# Design review: a minibinder for a Synergistota ADP-ribose pyrophosphatase

The binder covered a patch of ADP-ribose pyrophosphatase from Synergistota made up of an exposed strand edge, the end of a helix and a proline-rich loop, with charged residues around a largely nonpolar centre. All structures and binding outcomes here were computed, and none was measured in the laboratory.

Target sequence: MIALREDRLEGETLYRGRILTLRRDRVRLPQGKEALREVVDHAIAVGVVAENDRGEILLVRQFRYAVGEELLEIPAGLVEPGEDVRETAHRELREETGFDAEEMTPLGRFYSSPGFCNEEIVLFLGRHLKPDPRPQDDDERIVLCPTPRQEVKRLLREGRLKDGKTLVALHQYLGMGDNHP

Starting binder, 68 residues: GLSLEEKVLELIIEKAKEKLKDSGVSDEEIEEEAKKAFKKFTKLFQFDFNSEAAVNSLMDMVIYELSK

The two are predicted to dock like this:
């Protein structure tokens, strides 16, 4: 068996911000050499594919400062203290779209950028939507973009969606729909 | 003419009257409450009034509010 594990020896926090912590760890490689690893610590994120009874997916559009673009995405946010991931899914859906789902089922989970960040993103499928508006205190502007299933397929085919969790979630969602005639 | 937002509001009012015609609430009251709900929700969330799907979602919110 080829050994791949690296063992942490010590580490240093380089920056501690509101949503991330940057650290630099010294590690021991499998053959005994040492290396430095830069790691971003980040909370677990949750995203929701929310399908209403018209077969539309509730996407949102917002400005993503880090990439300098408006992106079309599924509703998503960070797990807060005292919440589990399902509670987060319900809360973020309400806050970003004004709807909640009566049915919230797992759709998968993945690491967004494991080469430098330990963020894990947990995905849910929400169905049987009901209005449940909960205003957000944030000064961010989010535009609700309900999107028919055929348009979602077109956006994916044309490369019009750039957000990774949205791409993963929508491909997972469409794969399920093809298996349920 | 009417602005796009005003046209959307009129559509929502007409649908609300249709949904609530047997409720015992007057058309005038439905119209007034629909206007209030419309103002409330367009202040809380951003909608593209050129999108039929977005208008339908806003309509769902308004009719739900009136049905409580």
């Amino acid at each position: 068996m080829i050994a791949l594990r690296e063992d942490r020896l010590e580490g240093e926090t380089l920056y501690r911000g509101r949503i991330l912590t940057l650290r630099r760890d010294r590690v021991r490689l499998p053959q005994g050499k040492e290396a430095l690893r830069e790691v971003v610590d980040h909370a677990i994120a949750v995203g929701v594919v929310a399908e209403n009874d018209r077969g539309e997916i509730l996407l949102v559009r917002q400005f993503r400062y880090a990439v300098g673009e408006e992106l079309l995405e599924i509703p998503a946010g960070l797990v807060e203290p005292g919440e589990d991931v399902r509670e987060t899914a319900h809360r973020e859906l309400r806050e970003e779209t004004g709807f909640d789902a009566e049915e919230m089922t797992p759709l998968g989970r993945f690491y967004s950028s494991p080469g430098f960040c330990n963020e894990e993103i947990v995905l849910f499928l929400g169905r049987h939507l009901k209005p449940d508006p909960r205003p957000q205190d944030d000064d961010e502007r989010i535009v609700l973009c309900p999107t028919p299933r055929q348009e979602v397929k077109r956006l994916l085919r044309e490369g019009r969606l750039k957000d990774g969790k949205t791409l993963v979630a929508l491909h997972q969602y469409l794969g399920m729909g093809d298996n349920h005639p | 003419g009417l602005s796009l937002e005003e046209k959307v509001l009129e559509l929502i009012i007409e649908k609300a009257k249709e949904k609530l015609k047997d409720s015992g609430v007057s058309d005038e009251e439905i119209e007034e409450e629909a206007k209030k709900a419309f103002k409330k929700f367009t202040k809380l969330f951003q909608f593209d009034f050129n999108s039929e799907a977005a208008v339908n979602s806003l309509m769902d919110m308004v009719i739900y509010e009136l049905s409580k």

At the start, a binder loop laid Phe45 against target Thr97, Gly98 and Pro133 and paired the backbone of Gln46 with target Leu144. The binder's second helix met target Pro133 and Pro135, while its third ran across target Pro146, Phe99 and Pro131, with binder Asp60 forming a salt bridge to target Arg54.

## Serine 57 to alanine and tyrosine 64 to phenylalanine

Ala57 and Phe64, applied to the starting binder, yielded about equivalent predicted binding, so the start remained the running best. Each substitution removed a hydroxyl, yet position 57 still rested on target Phe99 and position 64 on target Pro131. Neither hydroxyl appeared to contribute much.

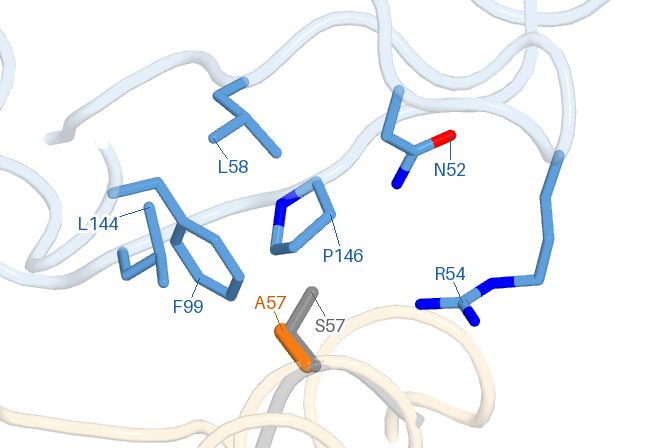
Serine 57 to alanine, with the old side chain gray, the new one orange, and target residues including Phe99 and Pro146 blue. Each close-up shows one of several predicted models, with close polar atoms joined by dashes; the text counts only contacts that most of the models share.

## Phenylalanine 45 to tyrosine and glutamine 46 to isoleucine

The predicted call on Tyr45 with Ile46 was enhanced binding, and this variant became the running best. Tyr45 kept the old ring's contacts, reached target Glu96 and hydrogen-bonded to the backbone of target Arg94 and Arg134.

Ile46 exchanged glutamine's hydrogen bond to target Arg141 for packing against it, while retaining contact with target Ile142 and Val143 and the backbone pairing with Leu144. Binder Phe47 also settled against that leucine. Isoleucine favors extended backbones and may have suited the strand edge, although neither substitution was tested alone.

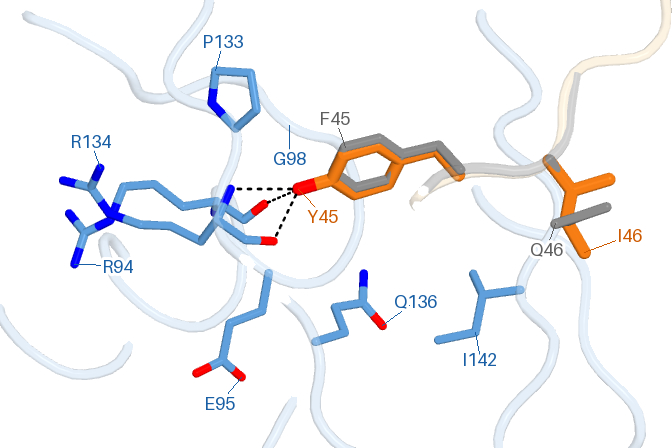
Phenylalanine 45 to tyrosine and glutamine 46 to isoleucine, with target Arg94, Arg134 and Ile142.

## Alanine 54 to methionine and asparagine 56 to glutamine

The binder carrying Met54 and Gln56 fell far short of the running best in predicted binding. Both positions had only grazed the target; now Met54 pressed on target Cys145 and Pro146, and Gln56 on target Arg54. However, binder Tyr45 lost its hold on target Arg94 and Glu96, and binder Ile46 left target Ile142. Extra bulk on the helix may have unseated the loop.

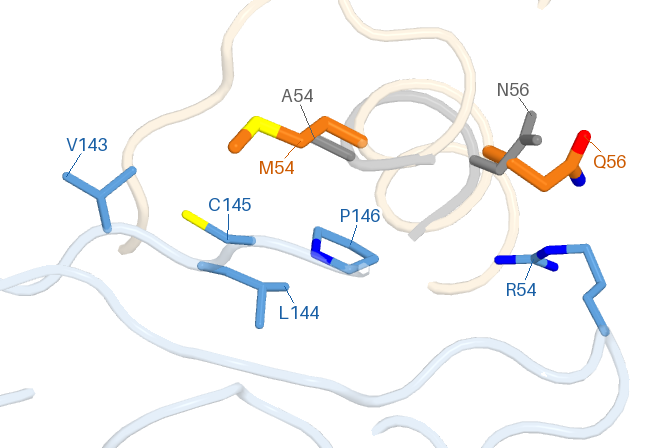
Alanine 54 to methionine and asparagine 56 to glutamine, with target Arg54, Cys145 and Pro146.

## Asparagine 56 to aspartate and serine 57 to glutamine

The short version for Asp56 with Gln57 was much worse expected binding. Asp56 replaced a neutral side chain with a negative charge close to target Glu56, a plausible source of repulsion. Gln57 kept serine's contact with target Phe99, adding Pro146 and a hydrogen bond to the Thr97 backbone, but its size may also have carried a cost.

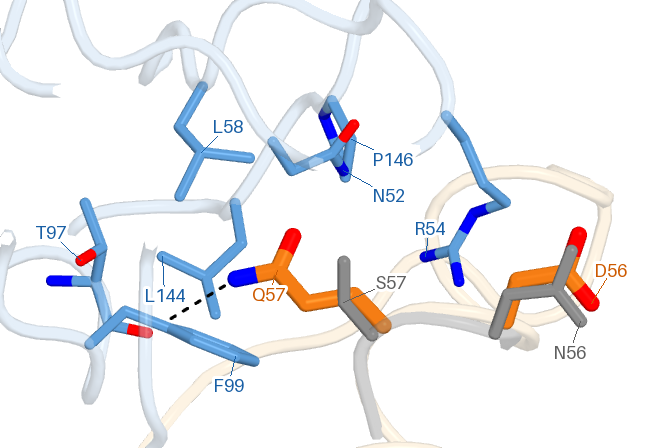
Asparagine 56 to aspartate and serine 57 to glutamine, with target Arg54, Thr97 and Phe99.

## Alanine 54 to leucine and methionine 61 to threonine

Versus the running best, the variant with Leu54 and Thr61 was predicted to bind worse. Leu54 met target Pro146 more fully than alanine had. Thr61 touched target Pro131 but gave up methionine's contacts with Gly98 and Phe99, and binder Asp60 also left that ring. Although binder Phe41 picked up both residues, short, polar threonine may have covered this patch poorly.

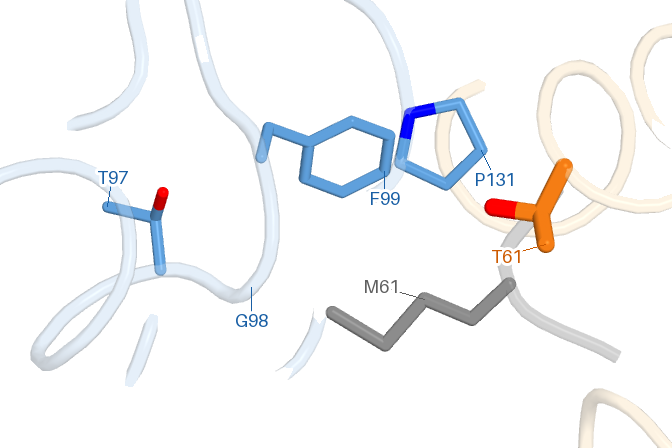
Methionine 61 to threonine, with target Gly98, Phe99 and Pro131.

## Tyrosine 45 to phenylalanine and tyrosine 64 to asparagine

Phe45 with Asn64 seemed to leave predicted affinity intact, and the running best stood. Phe45 lost the hydrogen bonds to the target backbone but preserved the ring's packing, while Asn64 still reached target Pro131. The ring at 45 therefore appeared to matter more than its hydroxyl, unless Asn64 offset a loss.

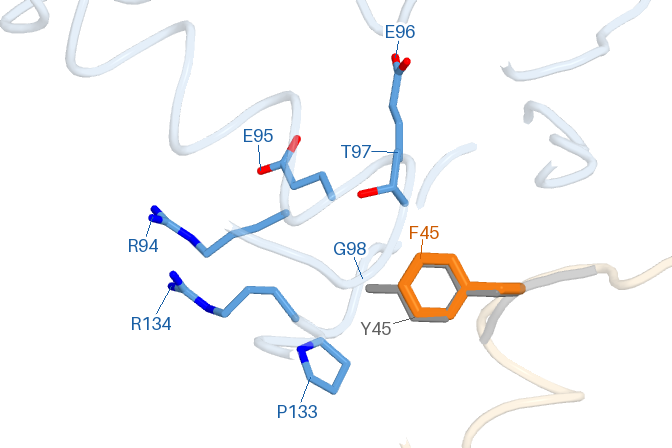
Tyrosine 45 to phenylalanine, with target Arg94, Gly98, Pro133 and Arg134.

## Alanine 54 to phenylalanine and asparagine 56 to glutamate

Phe54 and Glu56 yielded a far looser binder in the prediction. The variant could not be placed reliably on the target, leaving no contacts to interpret. Crowding by the ring near target Pro146, or repulsion from target Glu56, was only a possibility.

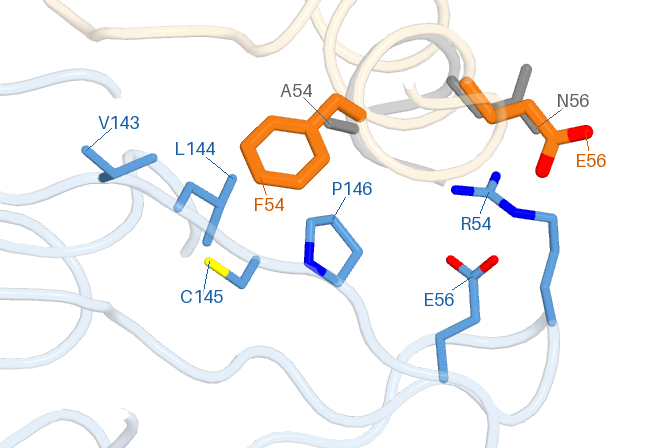
Alanine 54 to phenylalanine and asparagine 56 to glutamate, with target Glu56, Leu144 and Pro146.

## Phenylalanine 41 to arginine and serine 57 to histidine

For Arg41 with His57, the predicted call was sharply reduced binding. Binder Phe41 had rested on target Pro133, and binder Ser57 on target Phe99. Charge at the former site or bulk at the latter could have been responsible, but no dependable bound arrangement emerged to show which.

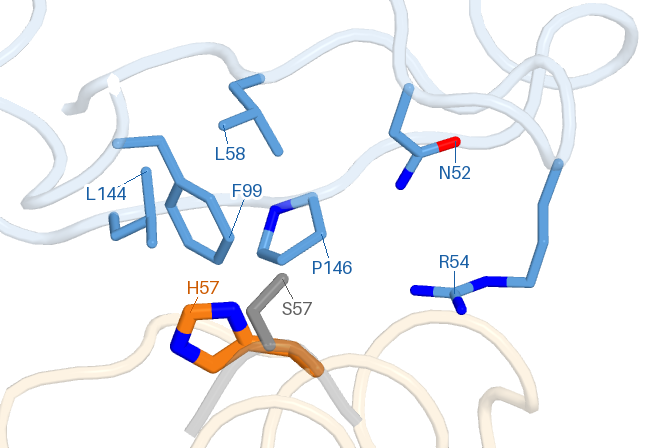
Serine 57 to histidine, with target Phe99, Leu144 and Pro146.

## Alanine 54 to methionine and serine 57 to tyrosine

Carrying Met54 and Tyr57, the binder greatly underperformed the running best in modelled binding. Both larger side chains lay against target Leu144 and Pro146, and Tyr57 hydrogen-bonded to the backbone of target Thr97, while binder Ile46 lost target Ile142. The contacts, mostly gains, did not explain so large a drop, though crowding was plausible.

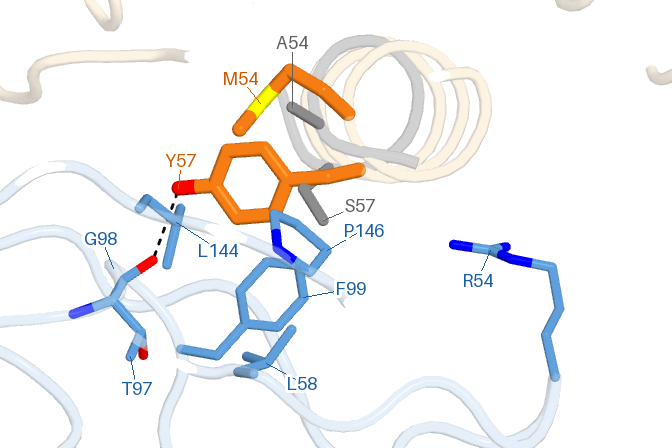
Alanine 54 to methionine and serine 57 to tyrosine, with target Thr97, Leu144 and Pro146.

## Leucine 44 to arginine and methionine 61 to tyrosine

In short, Arg44 with Tyr61 was expected to bind worse. Where leucine had skimmed target Pro135 and Gln136, Arg44 leaned on Gln136 and hydrogen-bonded to the target backbone at Glu95 and Ile142. Tyr61 moved from target Gly98 and Phe99 to Pro131 and Pro133. Binder Phe41 and Tyr45 both lost target Pro133, and Tyr45 its bond to target Arg134, suggesting that the new contacts displaced more useful ones.

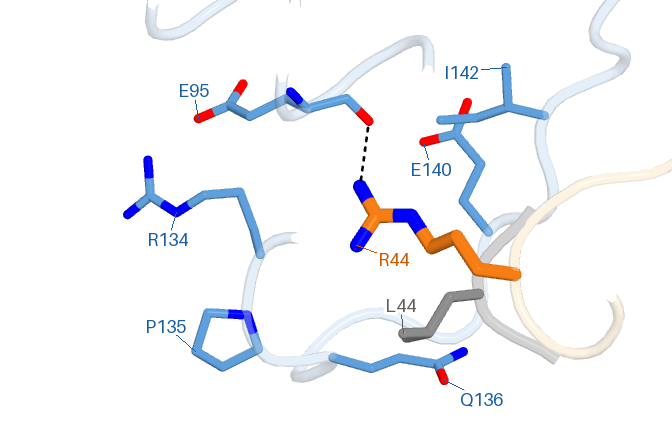
Leucine 44 to arginine, with target Glu95, Gln136 and Ile142.

## Isoleucine 46 to serine and serine 57 to tyrosine

Against the running best, Ser46 with Tyr57 gave weaker computed binding. Ser46 still paired with the target strand but lost isoleucine's packing on Arg141 and Ile142. Tyr57 spread beyond target Phe99, hydrogen-bonding to the backbone of target Asn52 and Glu56. Binder Tyr45 meanwhile lost target Arg94, Glu96 and Pro133, as though the binder had shifted to accommodate the new ring.

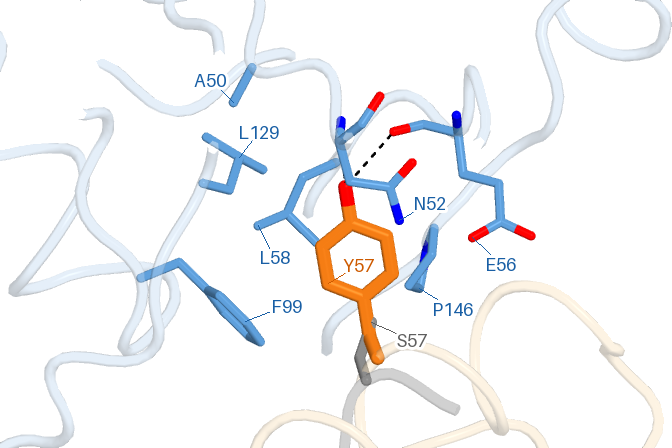
Serine 57 to tyrosine, with target Asn52, Glu56 and Phe99.

## Tyrosine 45 to asparagine and tyrosine 64 to glutamate

Asn45 with Glu64 seemed to diminish predicted affinity. Asn45 abandoned the ring's site and only brushed target Arg141 and Ile142, while binder Ile46 slid from target Arg141 and Val143 toward Thr97 and Leu144. Glu64 kept target Pro131 and added a salt bridge to Lys130, which apparently could not make up for the missing ring.

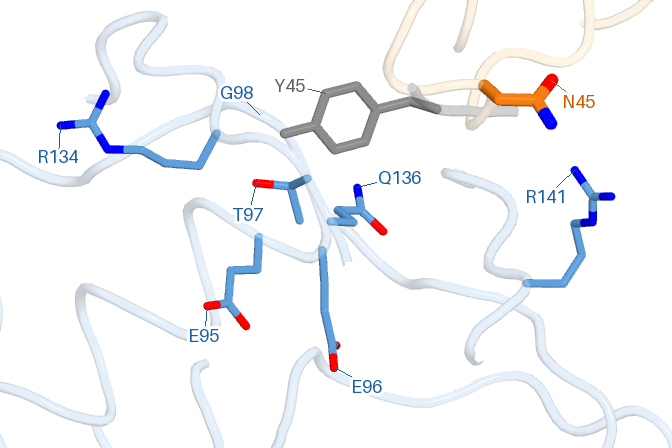
Tyrosine 45 to asparagine, with target Thr97, Gly98 and Arg141.

## Tyrosine 45 to phenylalanine and tyrosine 64 to isoleucine

Phe45 and Ile64, applied to the running best, yielded looser predicted binding. Phe45 again kept its packing without the hydrogen bonds, and Ile64 stayed on target Pro131. Because Phe45 had been tolerated alongside Asn64, the difference pointed to isoleucine. The contacts did not show why, though its branched side chain may have fitted this part of the helix poorly.

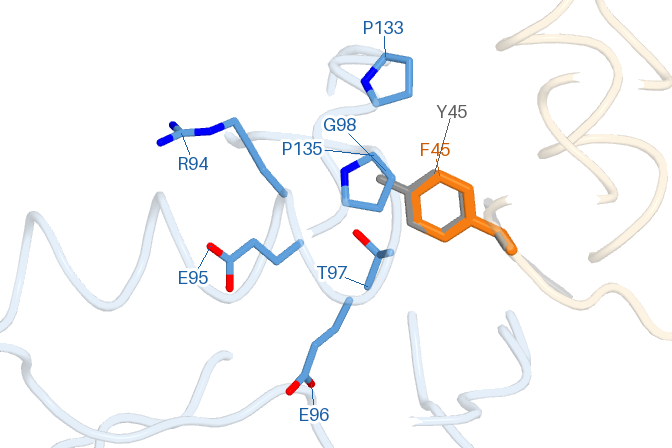
Tyrosine 45 to phenylalanine, with target Glu96, Thr97, Gly98 and Pro133.

## Leucine 44 to serine and alanine 53 to serine

The predicted call on Ser44 with Ser53 was essentially unchanged binding, and neither was kept. Ser44 lay against target Pro135, which leucine had only grazed. Ser53 retained alanine's contact with target Pro146 and added a hydrogen bond to target Glu56. Such surface bonds compete with water, which may explain the lack of gain.

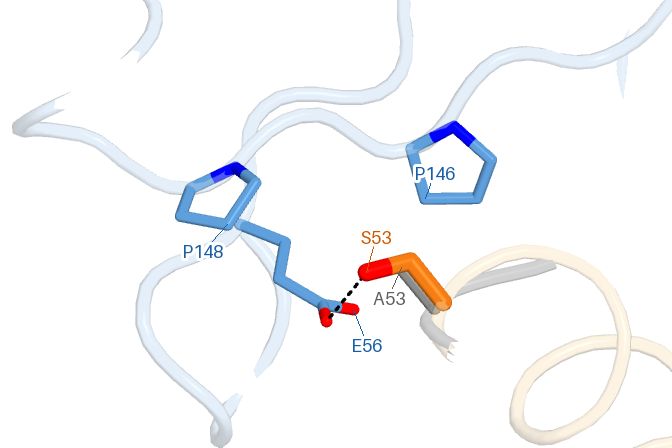
Alanine 53 to serine, with target Glu56, Pro146 and Pro148.

## Leucine 44 to methionine and methionine 61 to leucine

The binder carrying Met44 and Leu61 outperformed the running best in predicted binding and replaced it. Met44 turned a glancing contact into packing along target Pro133, Arg134 and Pro135. Leu61 kept target Gly98 and Phe99 and added Pro131, while binder Tyr64 gained target Pro133. Flexible methionine and compact leucine appeared to cover the proline-rich surface better without disturbing the binder loop, though their contributions could not be separated.

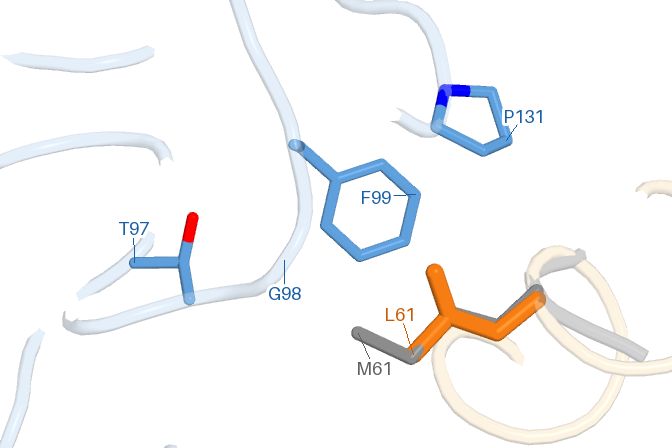
Methionine 61 to leucine, with target Gly98, Phe99 and Pro131.

## Isoleucine 46 to tryptophan and aspartate 60 to valine

The short version for Trp46 with Val60 was far worse predicted binding. Trp46 reached the same target residues as isoleucine despite its size. Val60 still touched target Phe99 but could not form aspartate's salt bridge to target Arg54, and binder Leu61 lost target Gly98. The missing charge pair was a likely cause, although tryptophan's bulk could have contributed.

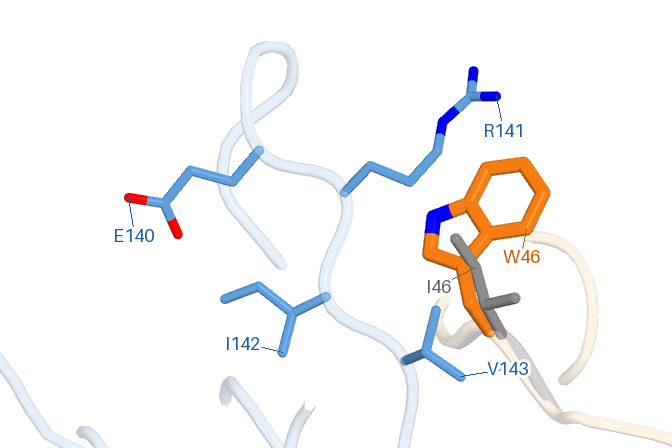
Isoleucine 46 to tryptophan, with target Arg141, Ile142 and Val143.

## Glutamate 33 to asparagine and alanine 53 to serine

Versus the running best, the variant with Asn33 and Ser53 was predicted to bind about equally well and was not kept. Position 33 made no lasting target contact before or after. Ser53 again stayed on target Pro146 and hydrogen-bonded to target Glu56 without evident benefit.

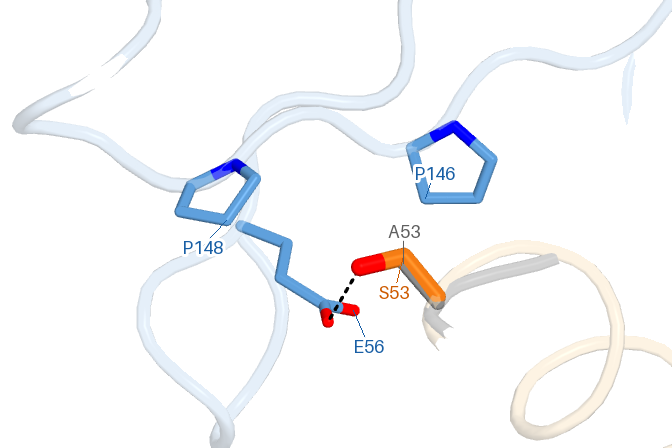
Alanine 53 to serine, beside target Glu56, Pro146 and Pro148.

## The final design and what the target wants

The best design carried phenylalanine 45 to tyrosine, glutamine 46 to isoleucine, leucine 44 to methionine and methionine 61 to leucine. It was predicted to bind far better than the start, with a confidently modelled interface.

Final sequence: GLSLEEKVLELIIEKAKEKLKDSGVSDEEIEEEAKKAFKKFTKMYIFDFNSEAAVNSLMDLVIYELSK

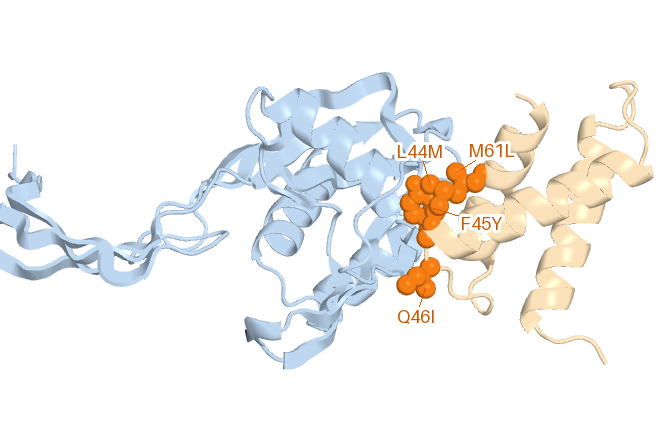
The whole final complex, with the target pale blue, the binder pale orange and side chains that differ from the start as orange spheres.

The predictions favored a binder loop with an aromatic ring at 45, seated against target Thr97, Gly98 and Pro133, and a medium-sized nonpolar residue at 46, its backbone paired with target Leu144. Around it they favored hydrophobic cover: binder Phe41 and Met44 on the target's proline-rich loop, and binder Leu61 over target Gly98, Phe99 and Pro131. They also supported keeping an acid at binder position 60, opposite target Arg54. Binder position 53 accepted alanine or serine, and 64 accepted tyrosine, phenylalanine or asparagine.

The predictions also favored small residues at binder positions 54 and 57: every variant that enlarged either fared worse, even when it gained contacts. Replacing binder Asn56 with an acid or glutamine, placing arginine at 41 or 44, and using threonine or tyrosine at 61 likewise accompanied losses. Because substitutions came in pairs, these preferences remained inferences, but they argued for closer nonpolar packing and against any new contact gained at the expense of the binder loop's fit.